User: The target is flavodoxin, a small electron-transfer protein, with this sequence: MDILVGYATAHGSTREIAERLATKLSEAGLKAEARSMETVDDADAYNAFVLGSAVHGQTWLDSAKDFIRHNLDILGSRPVWIFSVGMPGALRGPWKRMADKEIPVIVESLPGDLSYQDHRLFSGVVGRDQLPVTGRILFHLLGGRFGDYRDWDAIDSWASGIADGLARG

The starting design is an 84-residue minibinder: HLSPDEAALVRVFRRLKREMRRAGITGEEARRQQIKGILRAALKNRAVTDVEKRYYARALRHLEAGDYASASRVLLVRLSLHLN

The two are predicted to dock like this:
């Protein structure tokens, strides 16, 4: 079982999630590798897909959407899991609930009628050095907190679920 | 290190904080007034990109209409463009 963990990232935190997923799938005895989707011209070489992107403006990065668009036939005939990386962990109260409501918007923005087994929204990283001054001030006033909000236990558990799903066929 | 245009935004933020304290305005109302003031300053600031200004103008329109939730959503969407 050759698994592509395809990612699209602006600043690397999404890549690190993809790399962790690939590591956990490999520990489960699967042949998984993490690759930037924009470098993949050989999707037909893989039997299953785990695809994920940073979320910008309520949608995936263009390179991730291009990959899906260019490989719809392959992805339609093989098992696919998808994940999105956003800022929900940096938010509290009603803004965290609002992030949950954005999940259908993200999925609806993806190209075609992509068939997938499961979708997860993971928290990423909100670094002070990633935001311009205006953004830092506004993020603070909105009640946001800078930090690394990646839940590695949730990511590892999801990888175990993927491995179980592939074992059941 | 802040450029002169970036430093100007920090000075506006500090001024707005002082004004809220002097007026006795606290909590959500203080944050709303400070966000309005920052957005108005950002729309005139050369360190802020045209893309950012489009989002900020839309958020400000929502705030002026009393729709804090929609303004916050627009701002959070814009902030997402720097992340992950």
């Amino acid at each position: 079982m050759d698994i592509l963990v395809g990612y699209a990232t602006a600043h690397g935190s999404t890549r690190e999630i993809a790399e962790r997923l690939a590591t956990k799938l490999s520990e489960a005895g699967l042949k998984a590798e993490a690759r930037s989707m924009e470098t993949v011209d050989d999707a037909d070489a893989y039997n299953a897909f785990v695809l994920g992107s940073a979320v910008h403006g309520q949608t995936w990065l263009d390179s991730a959407k291009d990959f899906i668009r260019h490989n719809l036939d392959i992805l339609g005939s093989r098992p696919v899991w998808i994940f999105s990386v956003g800022m929900p962990g940096a938010l509290r109260g009603p803004w965290k609930r609002m992030a949950d409501k954005e999940i259908p918007v993200i999925v609806e923005s993806l190209p075609g009628d992509l068939s997938y087994q499961d979708h997860r929204l993971f928290s990423g990283v909100v670094g002070r050095d990633q935001l311009p001054v205006t953004g830092r001030i506004l993020f603070h006033l909105l009640g946001g907190r800078f930090g690394d909000y990646r839940d590695w236990d949730a990511i590892d558990s999801w990888a175990s679920g993927i491995a179980d799903g592939l074992a059941r066929g | 290190h802040l450029s002169p245009d970036e430093a100007a935004l920090v000075r506006v933020f500090r001024r707005l904080k002082r004004e809220m304290r002097r007026a006795g305005i606290t909590g959500e109302e203080a944050r709303r007034q400070q966000i309005k003031g920052i957005l108005r300053a950002a729309l005139k600031n050369r360190a802020v990109t045209d893309v950012e200004k489009r989002y900020y103008a839309r958020a400000l329109r929502h705030l002026e209409a009393g729709d804090y939730a929609s303004a916050s959503r627009v701002l959070l969407v814009r902030l997402s463009l720097h992340l992950n």

Where does it sit?

Expert: Its second and fourth helices cover a hydrophobic target surface that includes Trp95, Leu138, Leu141 and Leu142. Its C-terminal tail reaches among the target loops around His11, His56 and Gly86. All structures and binding changes here are computed predictions, not laboratory measurements.

User: What does E6V/L83H do?

Expert: It is predicted to weaken binding, so it is dropped. Binder Val6 touches target Val133 as the glutamate did. In the tail, His83 gains a hydrogen bond to target Gln130 and contact with Leu131, but loses the leucine's packing on Met87. That spot may prefer a hydrophobic side chain, though either change could be responsible.

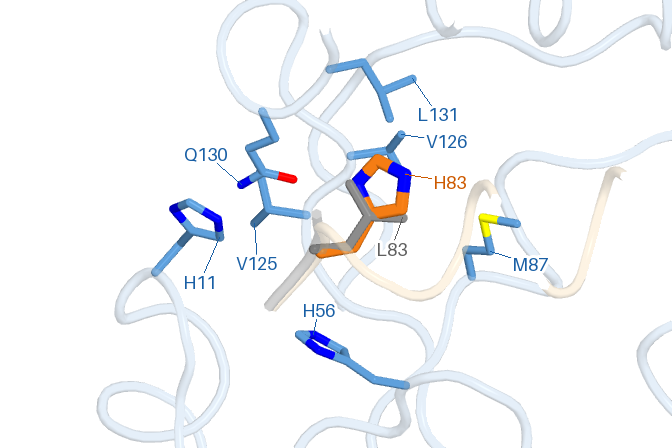
L83H near target Met87, Val126 and Gln130, with the old side chain gray, the new one orange and target residues blue. Dashes in these pictures mark polar contacts in a single prediction; some don't hold up in repeat predictions, and the text doesn't count them.

User: And F13T/L83S?

Expert: Predicted binding weakens, and the starting design stays. Binder Thr13 keeps target Ile137 but no longer reaches Leu141, while Ser83 keeps target Met87 but loses Val126 and Gln130. Both side chains are smaller and more polar, so lost hydrophobic packing is a likely cause.

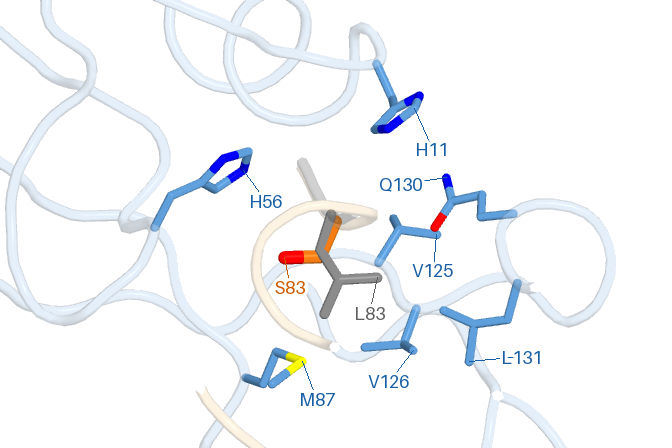
L83S with target Met87, Val126 and Gln130.

User: What about L2V?

Expert: Predicted binding is about the same, so it is not kept. Binder Leu2 only grazes target Val133, and valine makes no lasting contact. There seems little to lose here.

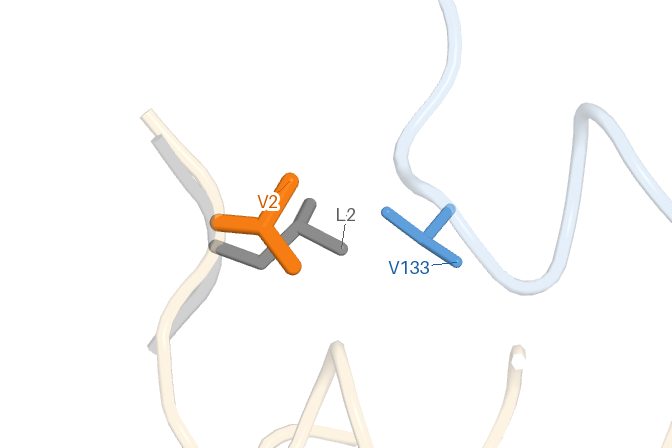
L2V beside target Val133.

User: How does S72T/L79Y fare?

Expert: This candidate is predicted to weaken binding and is set aside. In the binder's fourth helix, Thr72 keeps target Trp95 and adds Leu142, while Tyr79 trades target Phe139 for Leu138. A bulky ring with a hydroxyl may fit this nonpolar spot less well than leucine, but the two changes are not separated.

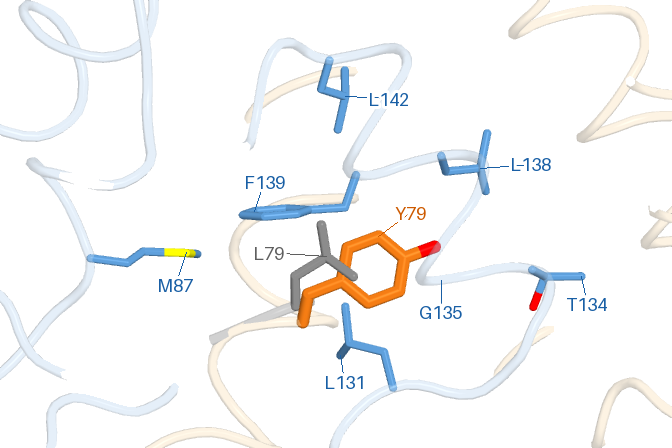
L79Y among target Leu131, Gly135, Leu138 and Phe139.

User: What happens with N84K?

Expert: Binding is predicted to weaken, so asparagine stays. Binder Asn84, the terminal residue, hydrogen-bonds through its backbone to target Thr9, Ala10, Ser13 and Thr14, and through its side chain to Ser13 and the backbones of Gly86 and Val125. Lysine loses this network and only brushes the pocket, probably because a long, charged chain cannot stand in for a compact amide.

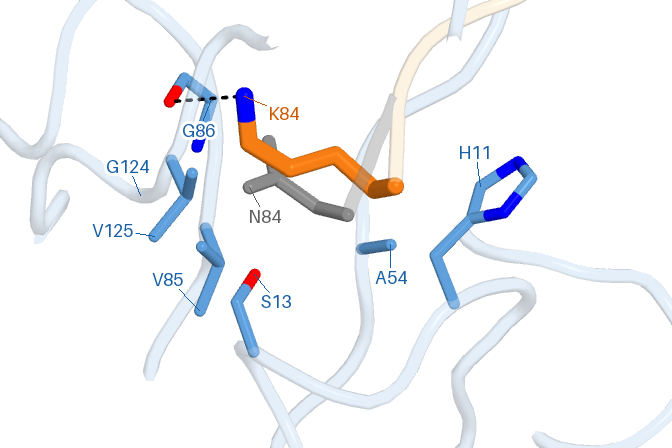
N84K near target Ser13, Gly86 and Val125.

User: And V77A?

Expert: It is predicted to strengthen binding and gives the best design so far. Binder Val77 rests against target Gly57 and Gln58, whereas alanine just skims Gly57. The contacts do not explain the gain. Alanine may ease crowding against the loop, or stabilize the binder's helix better than branched valine.

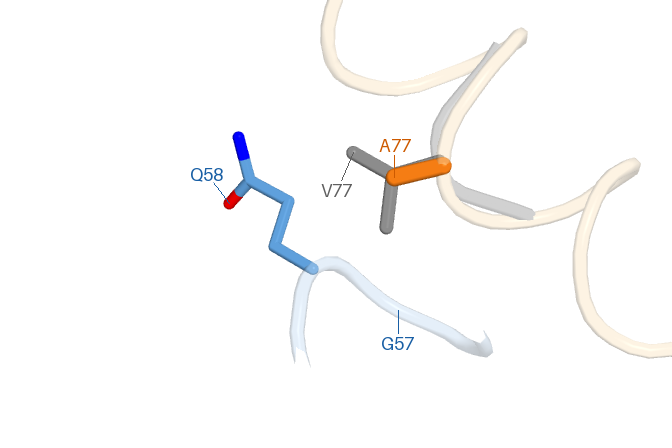
V77A beside target Gly57 and Gln58.

User: What does F13Y/L76F do on top of that?

Expert: Predicted binding holds about level, and neither change is adopted. Binder Tyr13 keeps target Ile137 and Leu141. Phe76 retains the leucine's contacts with target Leu91 and Leu142 and adds Trp95, Met98 and Phe139. The ring fits, but the pair shows no net benefit.

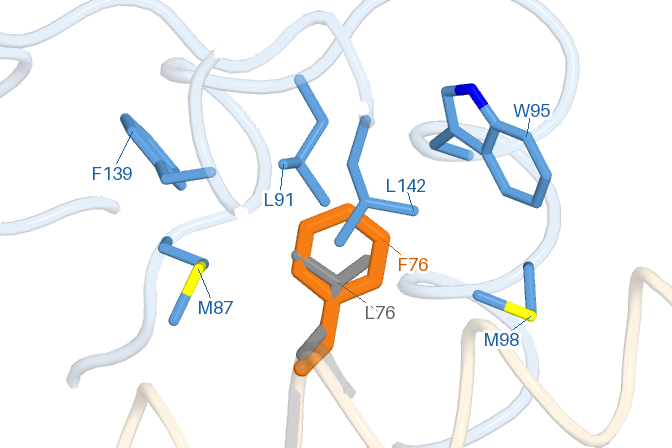
L76F among target Leu91, Trp95, Met98, Phe139 and Leu142.

User: What about E52R?

Expert: It makes no real difference to predicted binding and is left out. In the binder's third helix, arginine lies against target Pro132, which glutamate hardly reaches. It forms no salt bridge with the target, which may be why reversing the charge matters little.

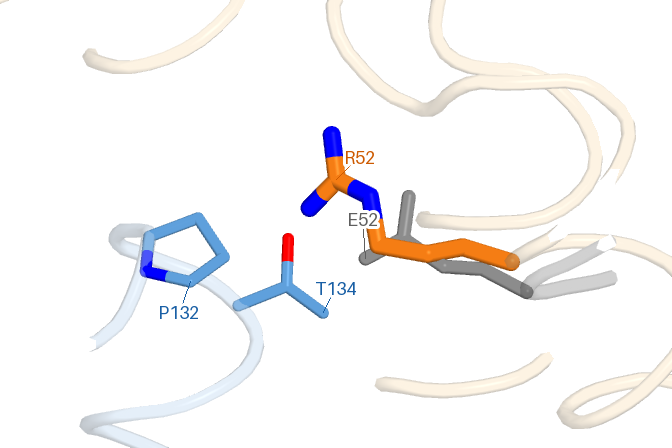
E52R near target Pro132 and Thr134.

User: And F13Y/H82F?

Expert: The pair is predicted to weaken binding and is discarded. Binder Tyr13 adds a hydrogen bond to target His140. Phe82 still covers target Leu131 and Pro132, but cannot make the histidine's hydrogen bond to the Gln130 backbone. That loss may contribute, though neither change is isolated.

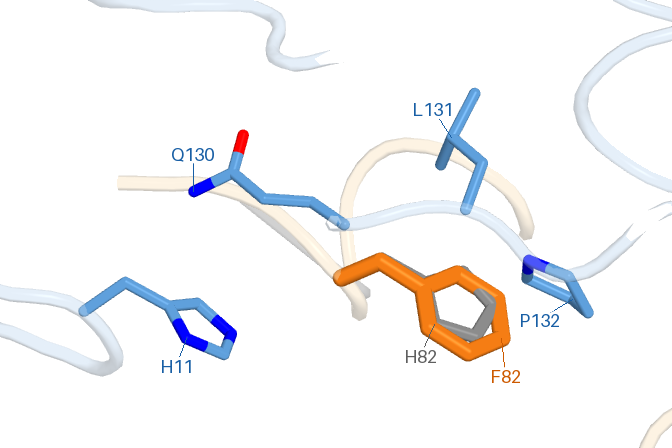
H82F with target His11, Gln130, Leu131 and Pro132.

User: How does L76F/R78Y do?

Expert: Predicted binding strengthens, and both changes join V77A in the best design so far. Binder Phe76 again extends to target Trp95 and Met98. Arg78 has no stable target contact, whereas Tyr78 lies on target Gly135, where the absent side chain leaves room for a ring. Since F13Y/L76F is neutral, Tyr78 may be what matters, but it is not tested alone. Binder His82 also loses its bond to target Gln130.

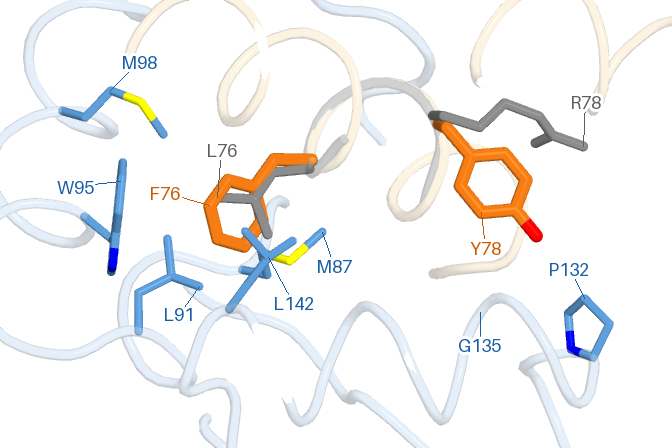
L76F/R78Y with target Leu91, Trp95, Met98, Gly135 and Leu142.

User: What about Y68R/N84Y?

Expert: This is predicted to weaken binding, so it goes no further. Binder Arg68 largely gives up the tyrosine's packing on target Trp95. Tyr84 stays in the pocket and reaches target Met87, but loses hydrogen bonds to Ala10, His11, Ser13 and Val125. As with lysine, a disrupted network is a plausible cause, though Arg68 may share the blame.

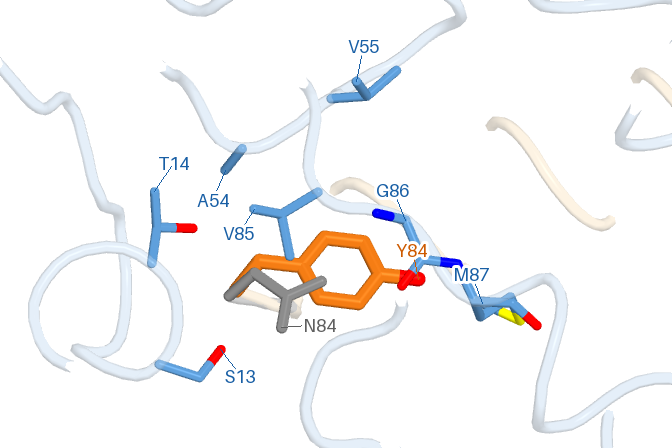
N84Y near target Ser13, Thr14, Gly86 and Met87.

User: And I35V?

Expert: Predicted binding is essentially unchanged, and isoleucine stays. In the binder's second helix, the shorter valine keeps target Leu141 but loses Leu142. Binder Leu75 and Phe76 also cover that residue, which may cushion the loss.

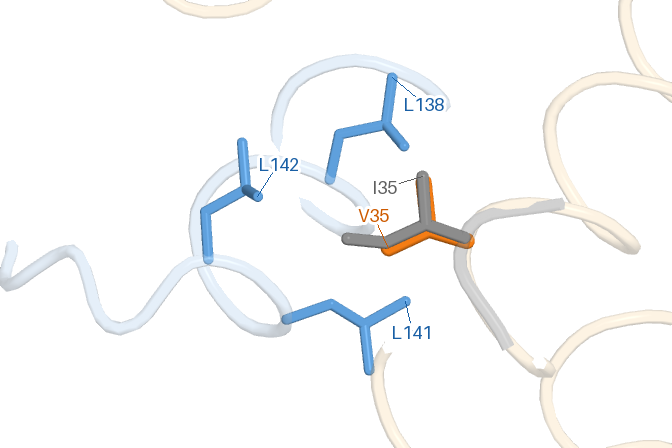
I35V beside target Leu141 and Leu142.

User: What does R31Y do?

Expert: It leaves predicted binding much as it is and is not taken up. Binder Tyr31 packs against target Leu141, which arginine touches only lightly. Several binder side chains already surround that leucine, so another probably adds little.

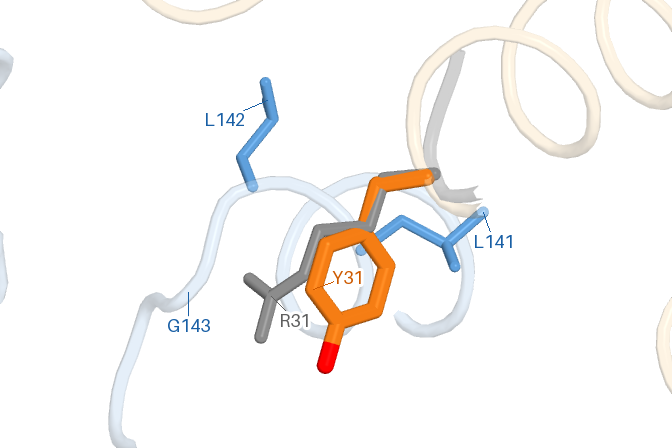
R31Y near target Leu141 and Leu142.

User: And Y68F/L79M?

Expert: The prediction is for similar binding, so neither is kept. Binder Phe68 retains target Trp95 and adds Leu142. Met79 keeps target Phe139, exchanging Leu131 and Gly135 for Leu138. Both changes preserve hydrophobic character, which may explain why they are tolerated.

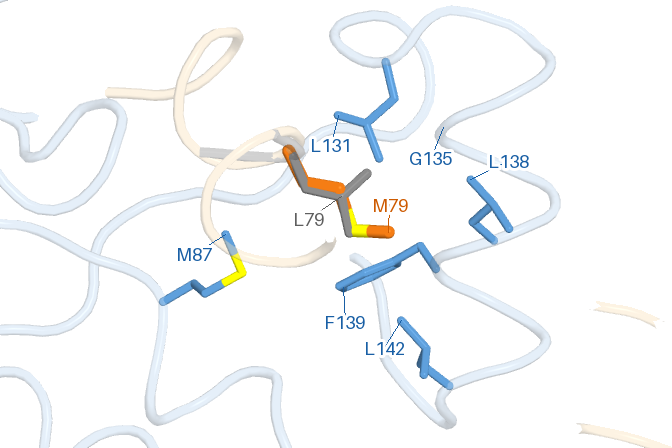
L79M among target Leu131, Gly135, Leu138 and Phe139.

User: What happens with S72A/H82F?

Expert: It is predicted to strengthen binding and becomes the best design so far. Contacts reveal little: binder Ala72 still meets target Trp95, and Phe82 keeps target Leu131, Pro132 and the backbone bond to His11. Both are less polar, which may suit these neighbors, and alanine favors helices. Unlike in the F13Y/H82F candidate, His82 now has no bond to target Gln130 to lose. Neither change can claim the credit alone.

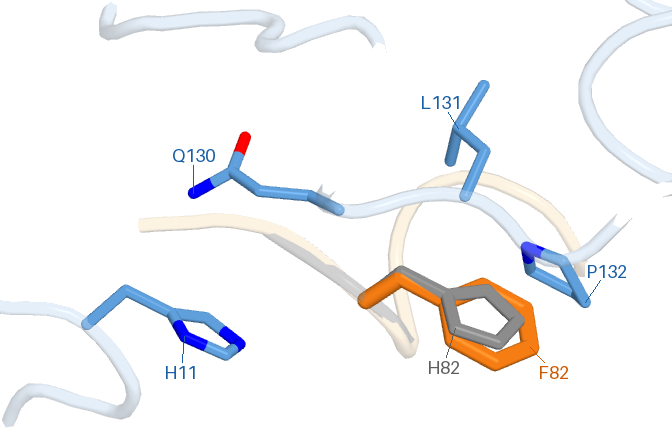
H82F with target His11, Gln130, Leu131 and Pro132.

User: What about R73V?

Expert: Predicted binding barely moves, and arginine stays. Binder Arg73 packs on target Met98 and forms a salt bridge with Glu102. Valine loses the bridge and only brushes target Met98 and Gln58. Perhaps competing water makes that charge pair worth little.

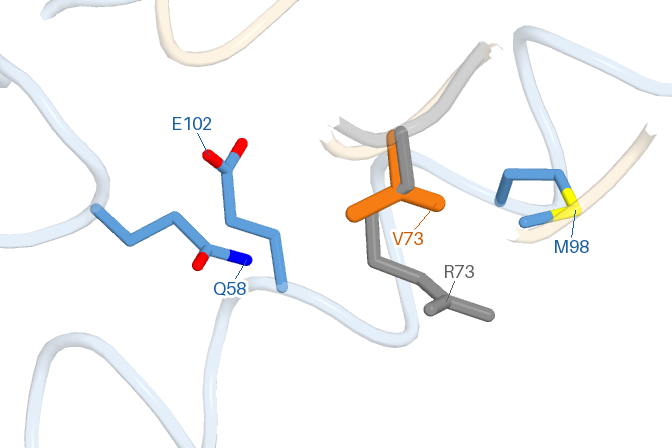
R73V near target Gln58, Met98 and Glu102.

User: And F13W/S80T?

Expert: Binding is predicted to stay about the same, so neither is carried forward. Binder Trp13 keeps target Ile137 and swaps Leu141 for His140. Thr80 preserves the serine's hydrogen bonds to target His56 and Gly57, adding one to the Val55 backbone. Keeping an aromatic ring and a hydroxyl seems to be enough.

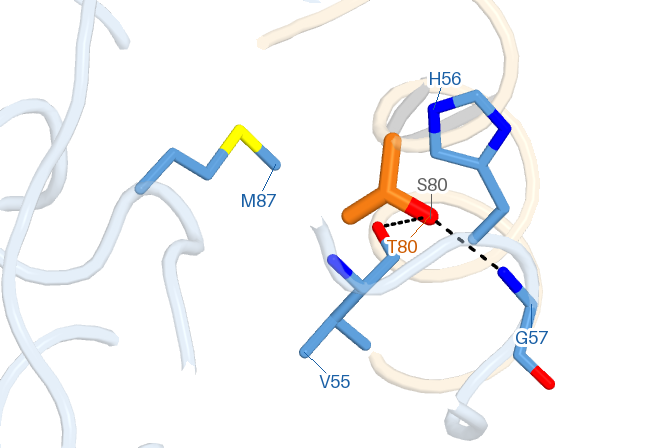
S80T beside target Val55, His56 and Gly57.

User: Which design is best overall?

Expert: The one carrying S72A/L76F/V77A/R78Y/H82F, all in the fourth helix. It is predicted to bind far more strongly than the start, with a confidently modelled interface.

Its sequence is: HLSPDEAALVRVFRRLKREMRRAGITGEEARRQQIKGILRAALKNRAVTDVEKRYYARALRHLEAGDYASAARVLFAYLSLFLN

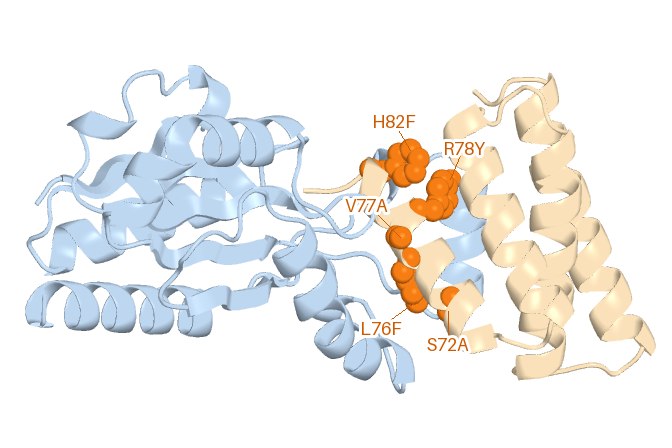
The final complex, with the target pale blue, the binder pale orange and side chains that differ from the start as orange spheres.

User: So what does this target want from a binder?

Expert: The predictions favor a hydrophobic helix ending in a hydrogen-bonded tail. On the binder, that means small alanines at 72 and 77, Phe76 against target Trp95 and Met98, Tyr78 over target Gly135, and leucine or methionine at 79. Phe82 covers target Leu131 and Pro132, though its benefit appears to depend on context. Only V77A shows a gain in isolation.

They also favor keeping an aromatic at binder position 13, a small hydroxyl side chain at 80, Leu83 against target Met87 and Val126, and Asn84 in the loop pocket. Lysine at 84 is the clearest thing to avoid. Tyrosine at 79 or 84 and polar replacements at 83 also look unfavorable, though only in paired changes. The substitutions at binder positions 2, 31, 35, 52 and 73 make little predicted difference.